# Shaping a nanobody against an aromatic patch on a cupin protein

A tryptophan on a loop marks this site on a cupin domain-containing protein from Lolliginicoccus, beside strands rich in phenylalanine and tyrosine. The binder is a nanobody, numbered sequentially rather than by an antibody scheme. All structures and binding effects here are computer predictions, not measurements.

Target sequence: MKFSTRAASLAAGAALALTAFGGVAGASPSSGVESQEVGAFEVPFSVWGGMGNTTGFSFRMIEIDPGGYTGWHWHEMPVYGYVASGTLTRIYSDCAERVDPMGSLIEEVPGEGASHVGINRGDDPLVLYVLYASADGGPTTISVDDPGCGVE

Starting nanobody: QVQLVETGGGSVQAGDSLTLSCAASERIDSFLYLGWYRQVPGKEREPVAALLPFIDSINYADSVEGRFTISRDNAKNTMYLRMSSLKPEDTAVYYCAAILFPDRNTIKMYWGQGTQVTVSS

The predicted pose of the binder on its target:
Amino acid sequence: MKFSTRAASLAAGAALALTAFGGVAGASPSSGVESQEVGAFEVPFSVWGGMGNTTGFSFRMIEIDPGGYTGWHWHEMPVYGYVASGTLTRIYSDCAERVDPMGSLIEEVPGEGASHVGINRGDDPLVLYVLYASADGGPTTISVDDPGCGVE
Amino acid sequence: QVQLVETGGGSVQAGDSLTLSCAASERIDSFLYLGWYRQVPGKEREPVAALLPFIDSINYADSVEGRFTISRDNAKNTMYLRMSSLKPEDTAVYYCAAILFPDRNTIKMYWGQGTQVTVSS
């Protein structure tokens, strides 16, 4: 049985930091973030009941330097992650914080109401492995403006 | 190298139950994807059931939903397929497949060698 590899269509061109966390004018900035696709696979099921008979997944490694941060964003589909090293701080649009140390499993619920930023407030690199789901190749991350929580 | 070994196949009568096992050489909670497939000679291998442990998702093909149950035992590194209300149409070679959670930035699907299930009327 062949494993379906869906390179390219998820990570076009200057895909790393720009595509994932901010590629349009007006999006909030990121700093010290690198992202790379480790691989992609399809499962022959509609995992969340979407259209079609398959669900695509992109598995990415994200590295955030000490003091680095993502841009503010949200996701159209659930996002699942694992903190491989360092500690992740996420701040949501209501300015609430969540801190997840190394070894944590994380879930990011979909929807613009769950907009957030990821920050590395530690002194060591933060490494995340993140599983993005995409039905029919749609976007997995949507950048938004900073809601004014005083995040640097 | 990941190894997957299916056991539990055999010959049964229509209406019987049978449980297949897929023993893995790696911890089950180290997999992104675990699946059962089946193949009738002369036909393409088709999906039967899938488990995505990382996101706690379970899916079944329409033809088996309500009759088959996928599960796992992490302590034994084993995935199961409990097949109840078996029909002659369920006769096939059953394969397990898995995608290991990458620790060196690679994704690869591993396959077992298969186990025969035969359902007689």

## 1. Y33G, F54Q, I99V

The binder's Y33 (CDR1) touches target V43, F54 (CDR2) lies against target Y80, G81, L105 and L131, and I99 (CDR3) meets target F41. The variant ranks far lower than the start and has no reliable placement. All three substitutions remove nonpolar surface, the likely problem.

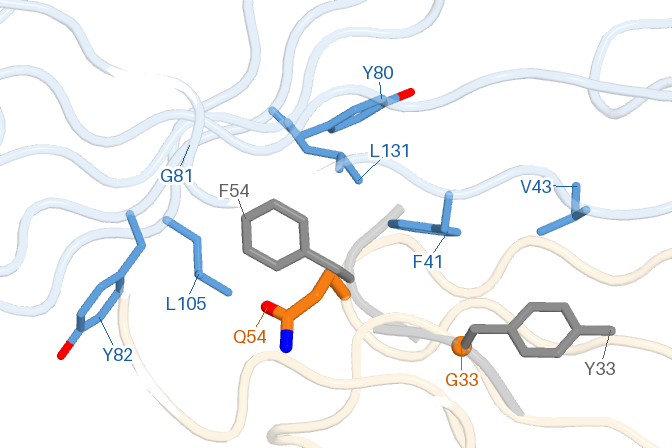
F54Q and Y33G near target V43, Y80 and L131, with old side chains gray, new ones orange and target residues blue. Dashes in these pictures mark polar contacts in a single prediction; a bond that most other predictions lack is treated as absent in the text.

## 2. L32A, Y33N, I99V

In CDR1, L32 contacts target F41 and F59, while Y33 and I99 start as before. Shrinking all three is predicted to be severely damaging, and the binding geometry becomes uncertain. The two target rings probably need more cover than these smaller side chains offer.

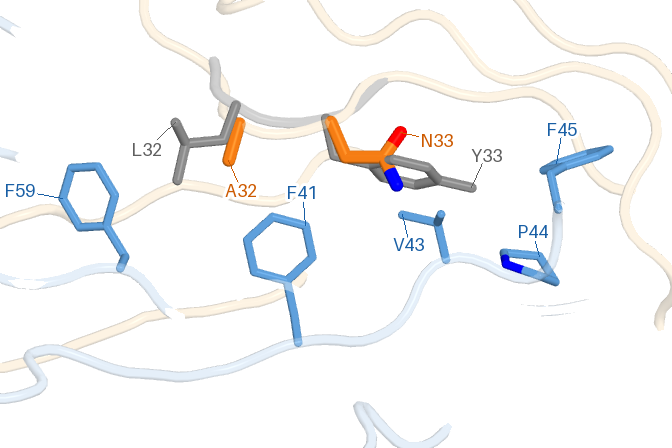
Y33N and L32A near target F41, V43 and F59.

## 3. L52R, I55W, S57L

Along CDR2, L52 meets target F57, I55 touches target W48 and Y80, and S57 grazes target V47. Expected affinity drops sharply, with no dependable pose. Charge among the rings or added bulk could be responsible.

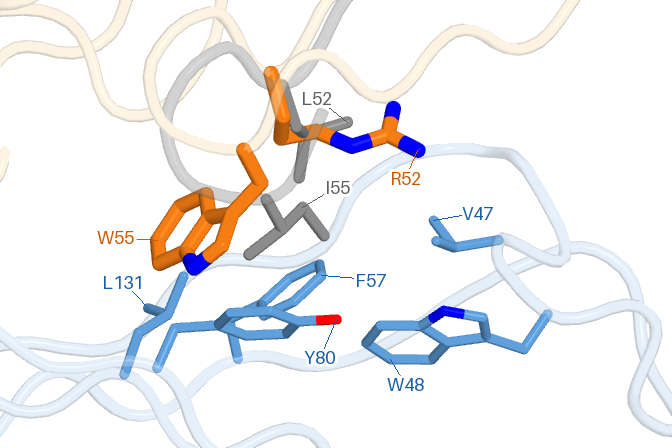
I55W and L52R near target W48, F57 and Y80.

## 4. R104P

R104, in CDR3, has no lasting target contact. The variant ranks lower and cannot be placed confidently. The starting contacts don't explain this, though proline may restrict the loop's shape.

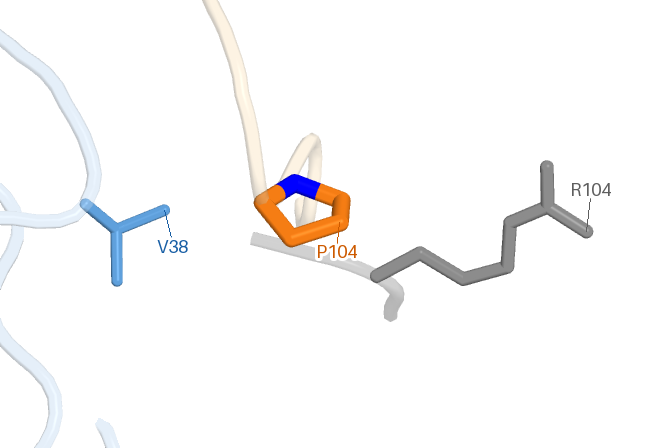
R104P near target V38.

## 5. I55M

The binder's I55 rests on target W48 and Y80. Methionine is expected to reduce affinity, and the pose is unresolved. In these surroundings, a flexible chain may fit less well than branched isoleucine.

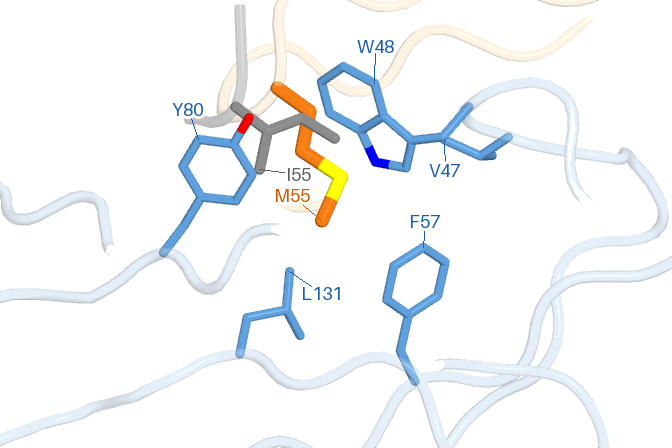
I55M near target W48, F57 and Y80.

## 6. F101V

F101, in CDR3, presses against target F59 and Y82. Valine is predicted to be tolerated, ranking about level, and is not adopted. The pose shifts and V101 meets target Y129 instead, suggesting that a ring is dispensable here.

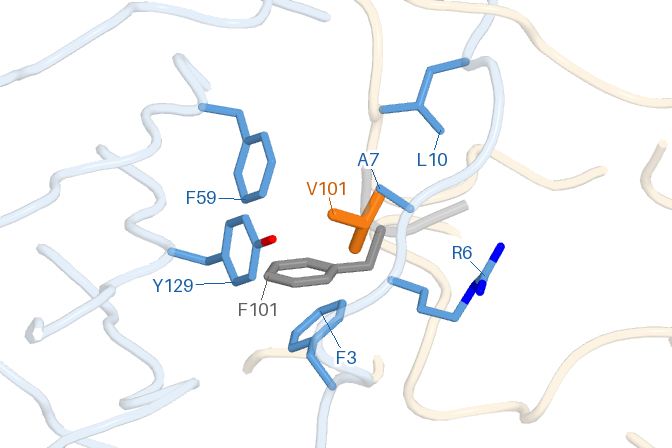
F101V near target F59 and Y129.

## 7. L32F, S57D, P102R

The binder's L32 touches target F41 and F59, S57 brushes target V47, and P102 (CDR3) also meets target F59. This variant ranks much lower, without a trustworthy pose. Crowding at position 32 and new charges beside nonpolar residues are both plausible causes.

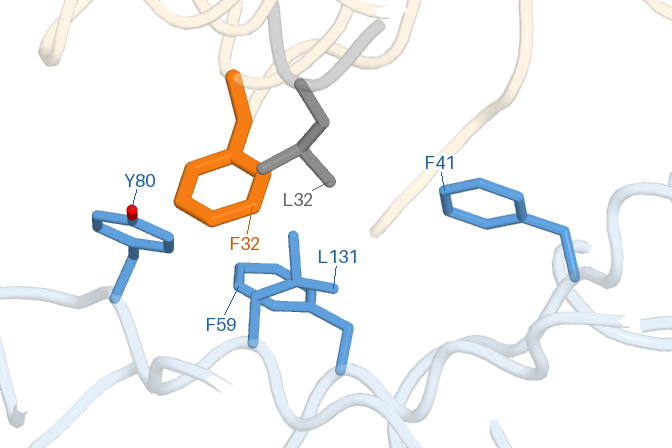
L32F near target F41 and F59.

## 8. N59Y

The binder's N59, in CDR2, sits against target F45. Tyrosine is predicted to be damaging, and no clear binding mode emerges. The larger ring may be hard to accommodate in this version of the interface.

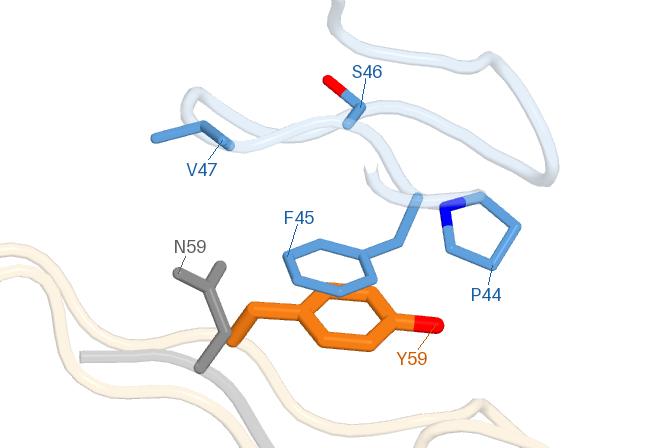
N59Y near target P44, F45 and V47.

## 9. A50T, N59D, I107T

In CDR2, A50 and N59 both contact target F45, while I107 (CDR3) covers target G39, F41 and F59. The variant ranks lower.

In a shifted pose, T50, D59 and binder A61 touch F45, and T50 adds target P44. T107 keeps G39 and hydrogen-bonds to the target's A40 backbone, but leaves both phenylalanines. The new bond may not repay that lost packing.

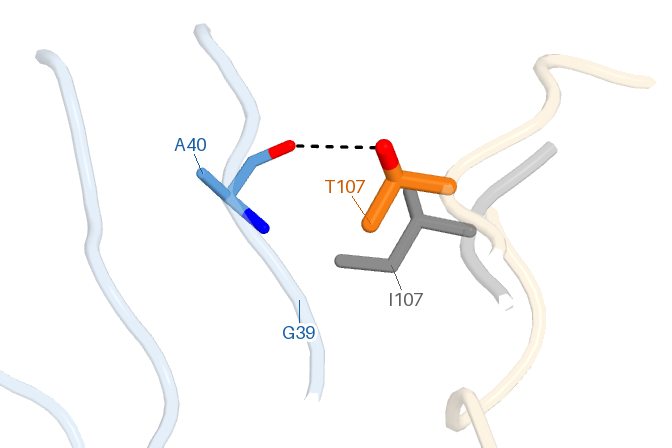
I107T near target G39 and A40.

## 10. D29S, P102A, D103S

Of the binder's D29 (CDR1), P102 and D103 (CDR3), only P102 has a steady contact, with target F59. Together the substitutions are expected to reduce affinity. None of the new residues holds a contact, so losing that packing may matter, as may removing two negative charges.

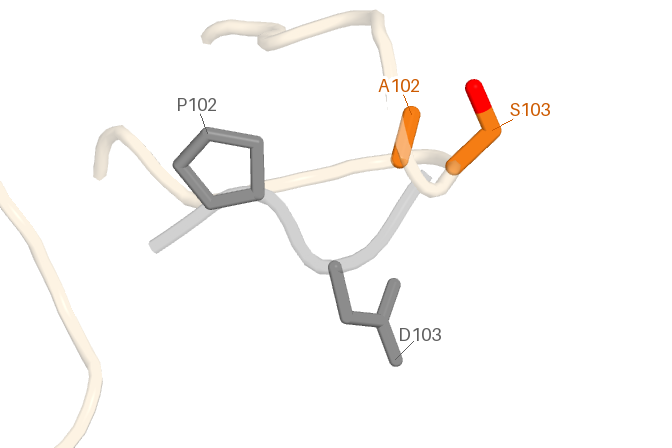
P102A and D103S, with no target residue close enough to draw.

## 11. I99F

The binder's I99 lies against target F41. Phenylalanine ranks far lower and leaves the pose in doubt. A ring probably overfills the space that isoleucine occupies.

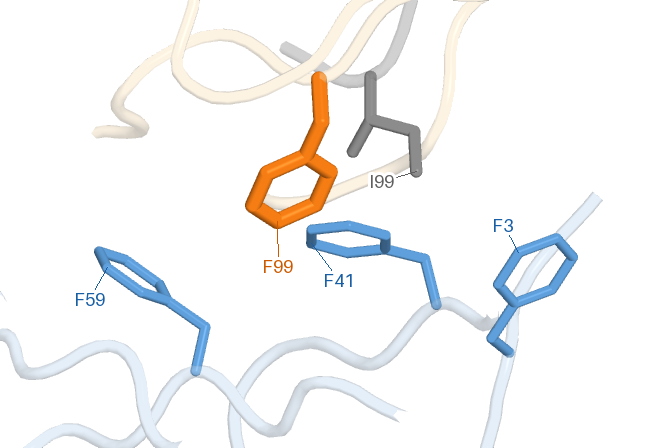
I99F near target F41 and F59.

## 12. F31I, F101L, M109Q

The binder's F101 contacts target F59 and Y82, whereas F31 (CDR1) and M109 (CDR3) have no regular target partner. The combination is expected to enhance affinity greatly, and replaces the start as the best design so far.

L101 touches target F59 and Y129, while I31 and Q109 still make no steady contact. Binder F54 gains target F59 as P102 loses it, and N105 hydrogen-bonds to target Q36. Leucine may let the loops settle better, but no substitution can be credited alone.

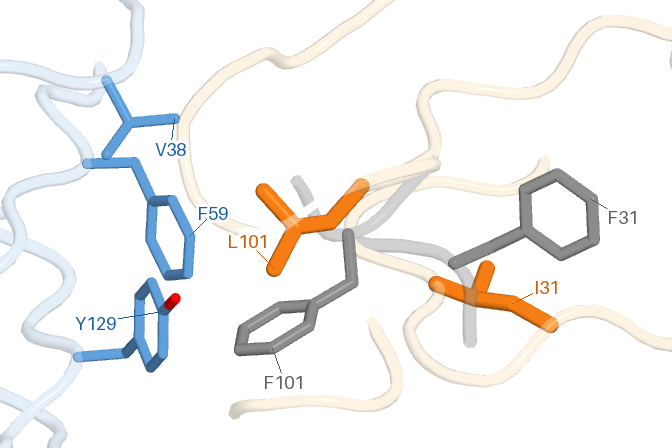
F101L and F31I near target V38, F59 and Y129.

## 13. F54Y, I55M, N59Y

In the updated CDR2, F54 contacts target F59, Y80, G81, Y82 and L131. I55 meets target W48, F57 and Y80, and N59 touches target F45 and V47. The variant ranks higher, and all three substitutions carry forward.

Y54 adds target L105 and Y129, M55 trades W48 for V47, and Y59 keeps the same partners. Binder I107 also picks up target F59. Since I55M and N59Y each ranked lower alone, their effects probably depend on context. The broader reach of Y54 may help, though it is not tested separately.

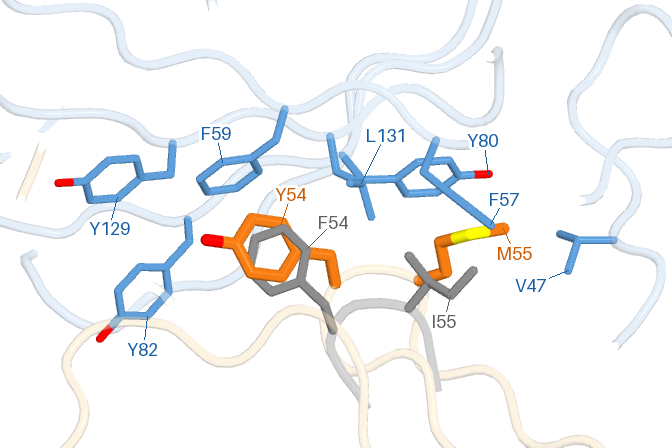
F54Y and I55M near target F57, Y80, Y82 and Y129.

## 14. Y59R, L101P, I107V

The binder's Y59 touches target F45 and V47, L101 meets target F59 and Y129, and I107 covers target G39 and F59. These changes are predicted to be highly damaging, and no convincing pose remains. Each could weaken a nonpolar contact, and proline may also distort CDR3.

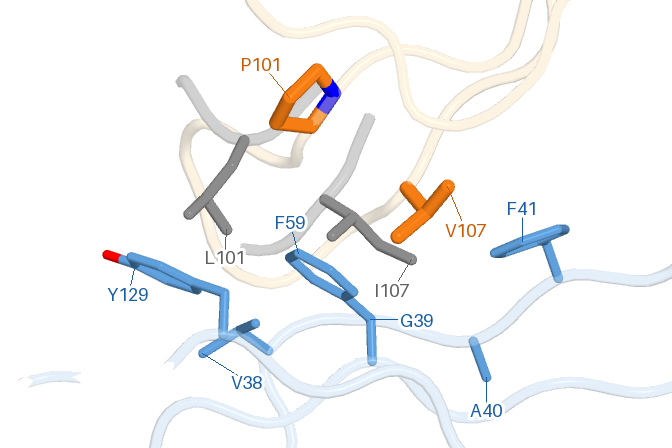
I107V and L101P near target G39, F59 and Y129.

## 15. P102A

The binder's P102 now has no steady target contact. Alanine is predicted to be advantageous, giving a new best design so far.

A102 makes no steady contact either, and L101 loses target F59, so contacts don't explain the gain. The loop may benefit from extra freedom. In variant 10, the same substitution came with two others and removed a proline that still touched the target.

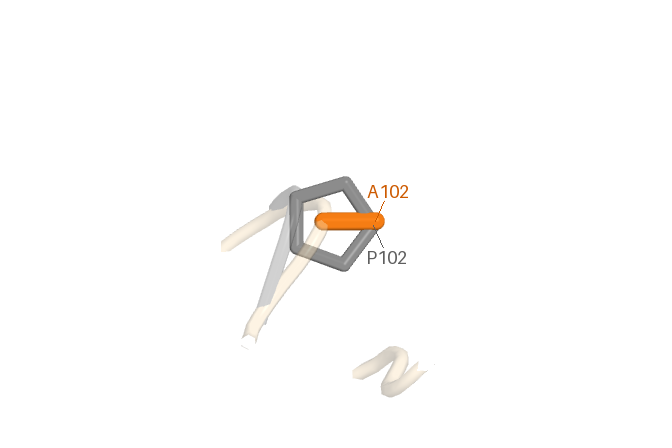
P102A, with no target residue close enough to draw.

## 16. Y54S, Y59S, T106N

The binder's Y54 spans target F59, Y80, G81, Y82, L105, Y129 and L131. Y59 touches target F45, and T106 (CDR3) skims target V38. The variant ranks far below the best design so far.

S54 retains only Y80, while S59 and N106 keep their predecessors' partners. Framework Y37 loses target P44, and binder L52, A61 and N105 gain contacts. Emptying the pocket around position 54 is the likeliest cause.

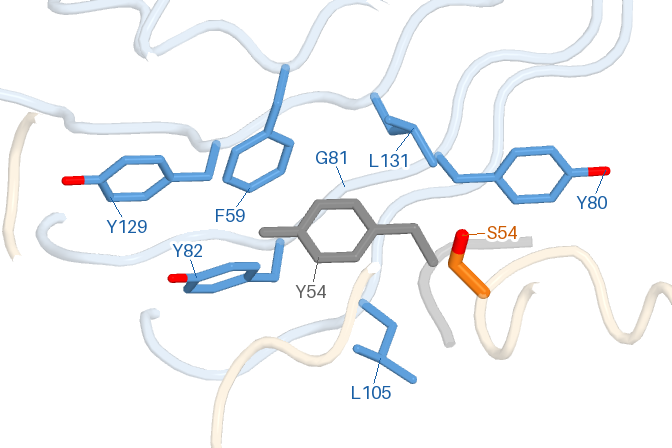
Y54S near target F59, Y80, Y82 and Y129.

## 17. Y33L, L101H, N105F

The binder's Y33 now covers target V43, P44 and F45, L101 meets target Y129, and N105 (CDR3) lightly touches target Q36 and V38. A steep fall in affinity is expected, with no credible placement. Losing the tyrosine ring, making position 101 more polar or enlarging position 105 could each contribute.

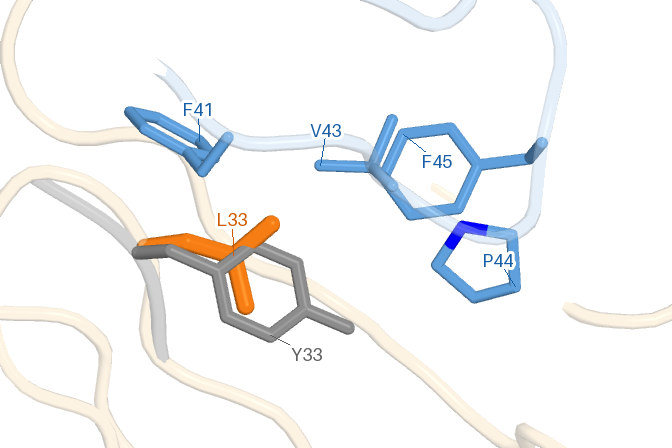
Y33L near target V43, P44 and F45.

## The overall best design

Variant 15 is the overall best. It carries F31I, F54Y, I55M, N59Y, F101L, P102A and M109Q, ranks far above the start, and has a confidently predicted interface.

Final nanobody: QVQLVETGGGSVQAGDSLTLSCAASERIDSILYLGWYRQVPGKEREPVAALLPYMDSIYYADSVEGRFTISRDNAKNTMYLRMSSLKPEDTAVYYCAAILLADRNTIKQYWGQGTQVTVSS

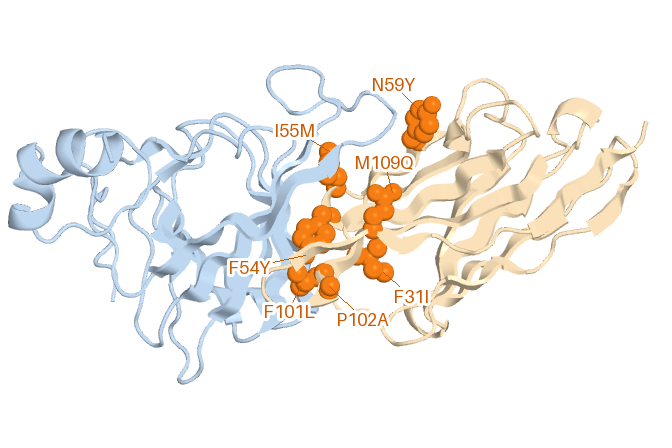
The final complex, with the target pale blue, the binder pale orange and side chains that differ from the start as orange spheres.

## What this target wants

The predictions favor broad nonpolar cover of the target's rings. At binder position 54, they favor an aromatic side chain filling the pocket around target Y80, Y82 and Y129, with L52 and M55 alongside on target F57. The target's V43–F45 loop is held by binder Y33, A50, L52 and Y59, plus framework Y37 and P47. M55 and Y59 are favored only in combination with other changes.

Medium aliphatic side chains suit binder positions 32, 99 and 107, which cover target F41 and F59, and position 101, against target Y129. Alanine is preferred at 102 once that position is out of contact. Binder R104 is worth keeping: in the final model it rests on target M61, forms a salt bridge with E63 and makes a backbone hydrogen bond to Y129.

The predictions argue against phenylalanine at 99 and proline at 104. On less direct evidence from combined substitutions, they also disfavor small polar residues at 54, losing the ring at 33, and new charges against the target's aromatic surface.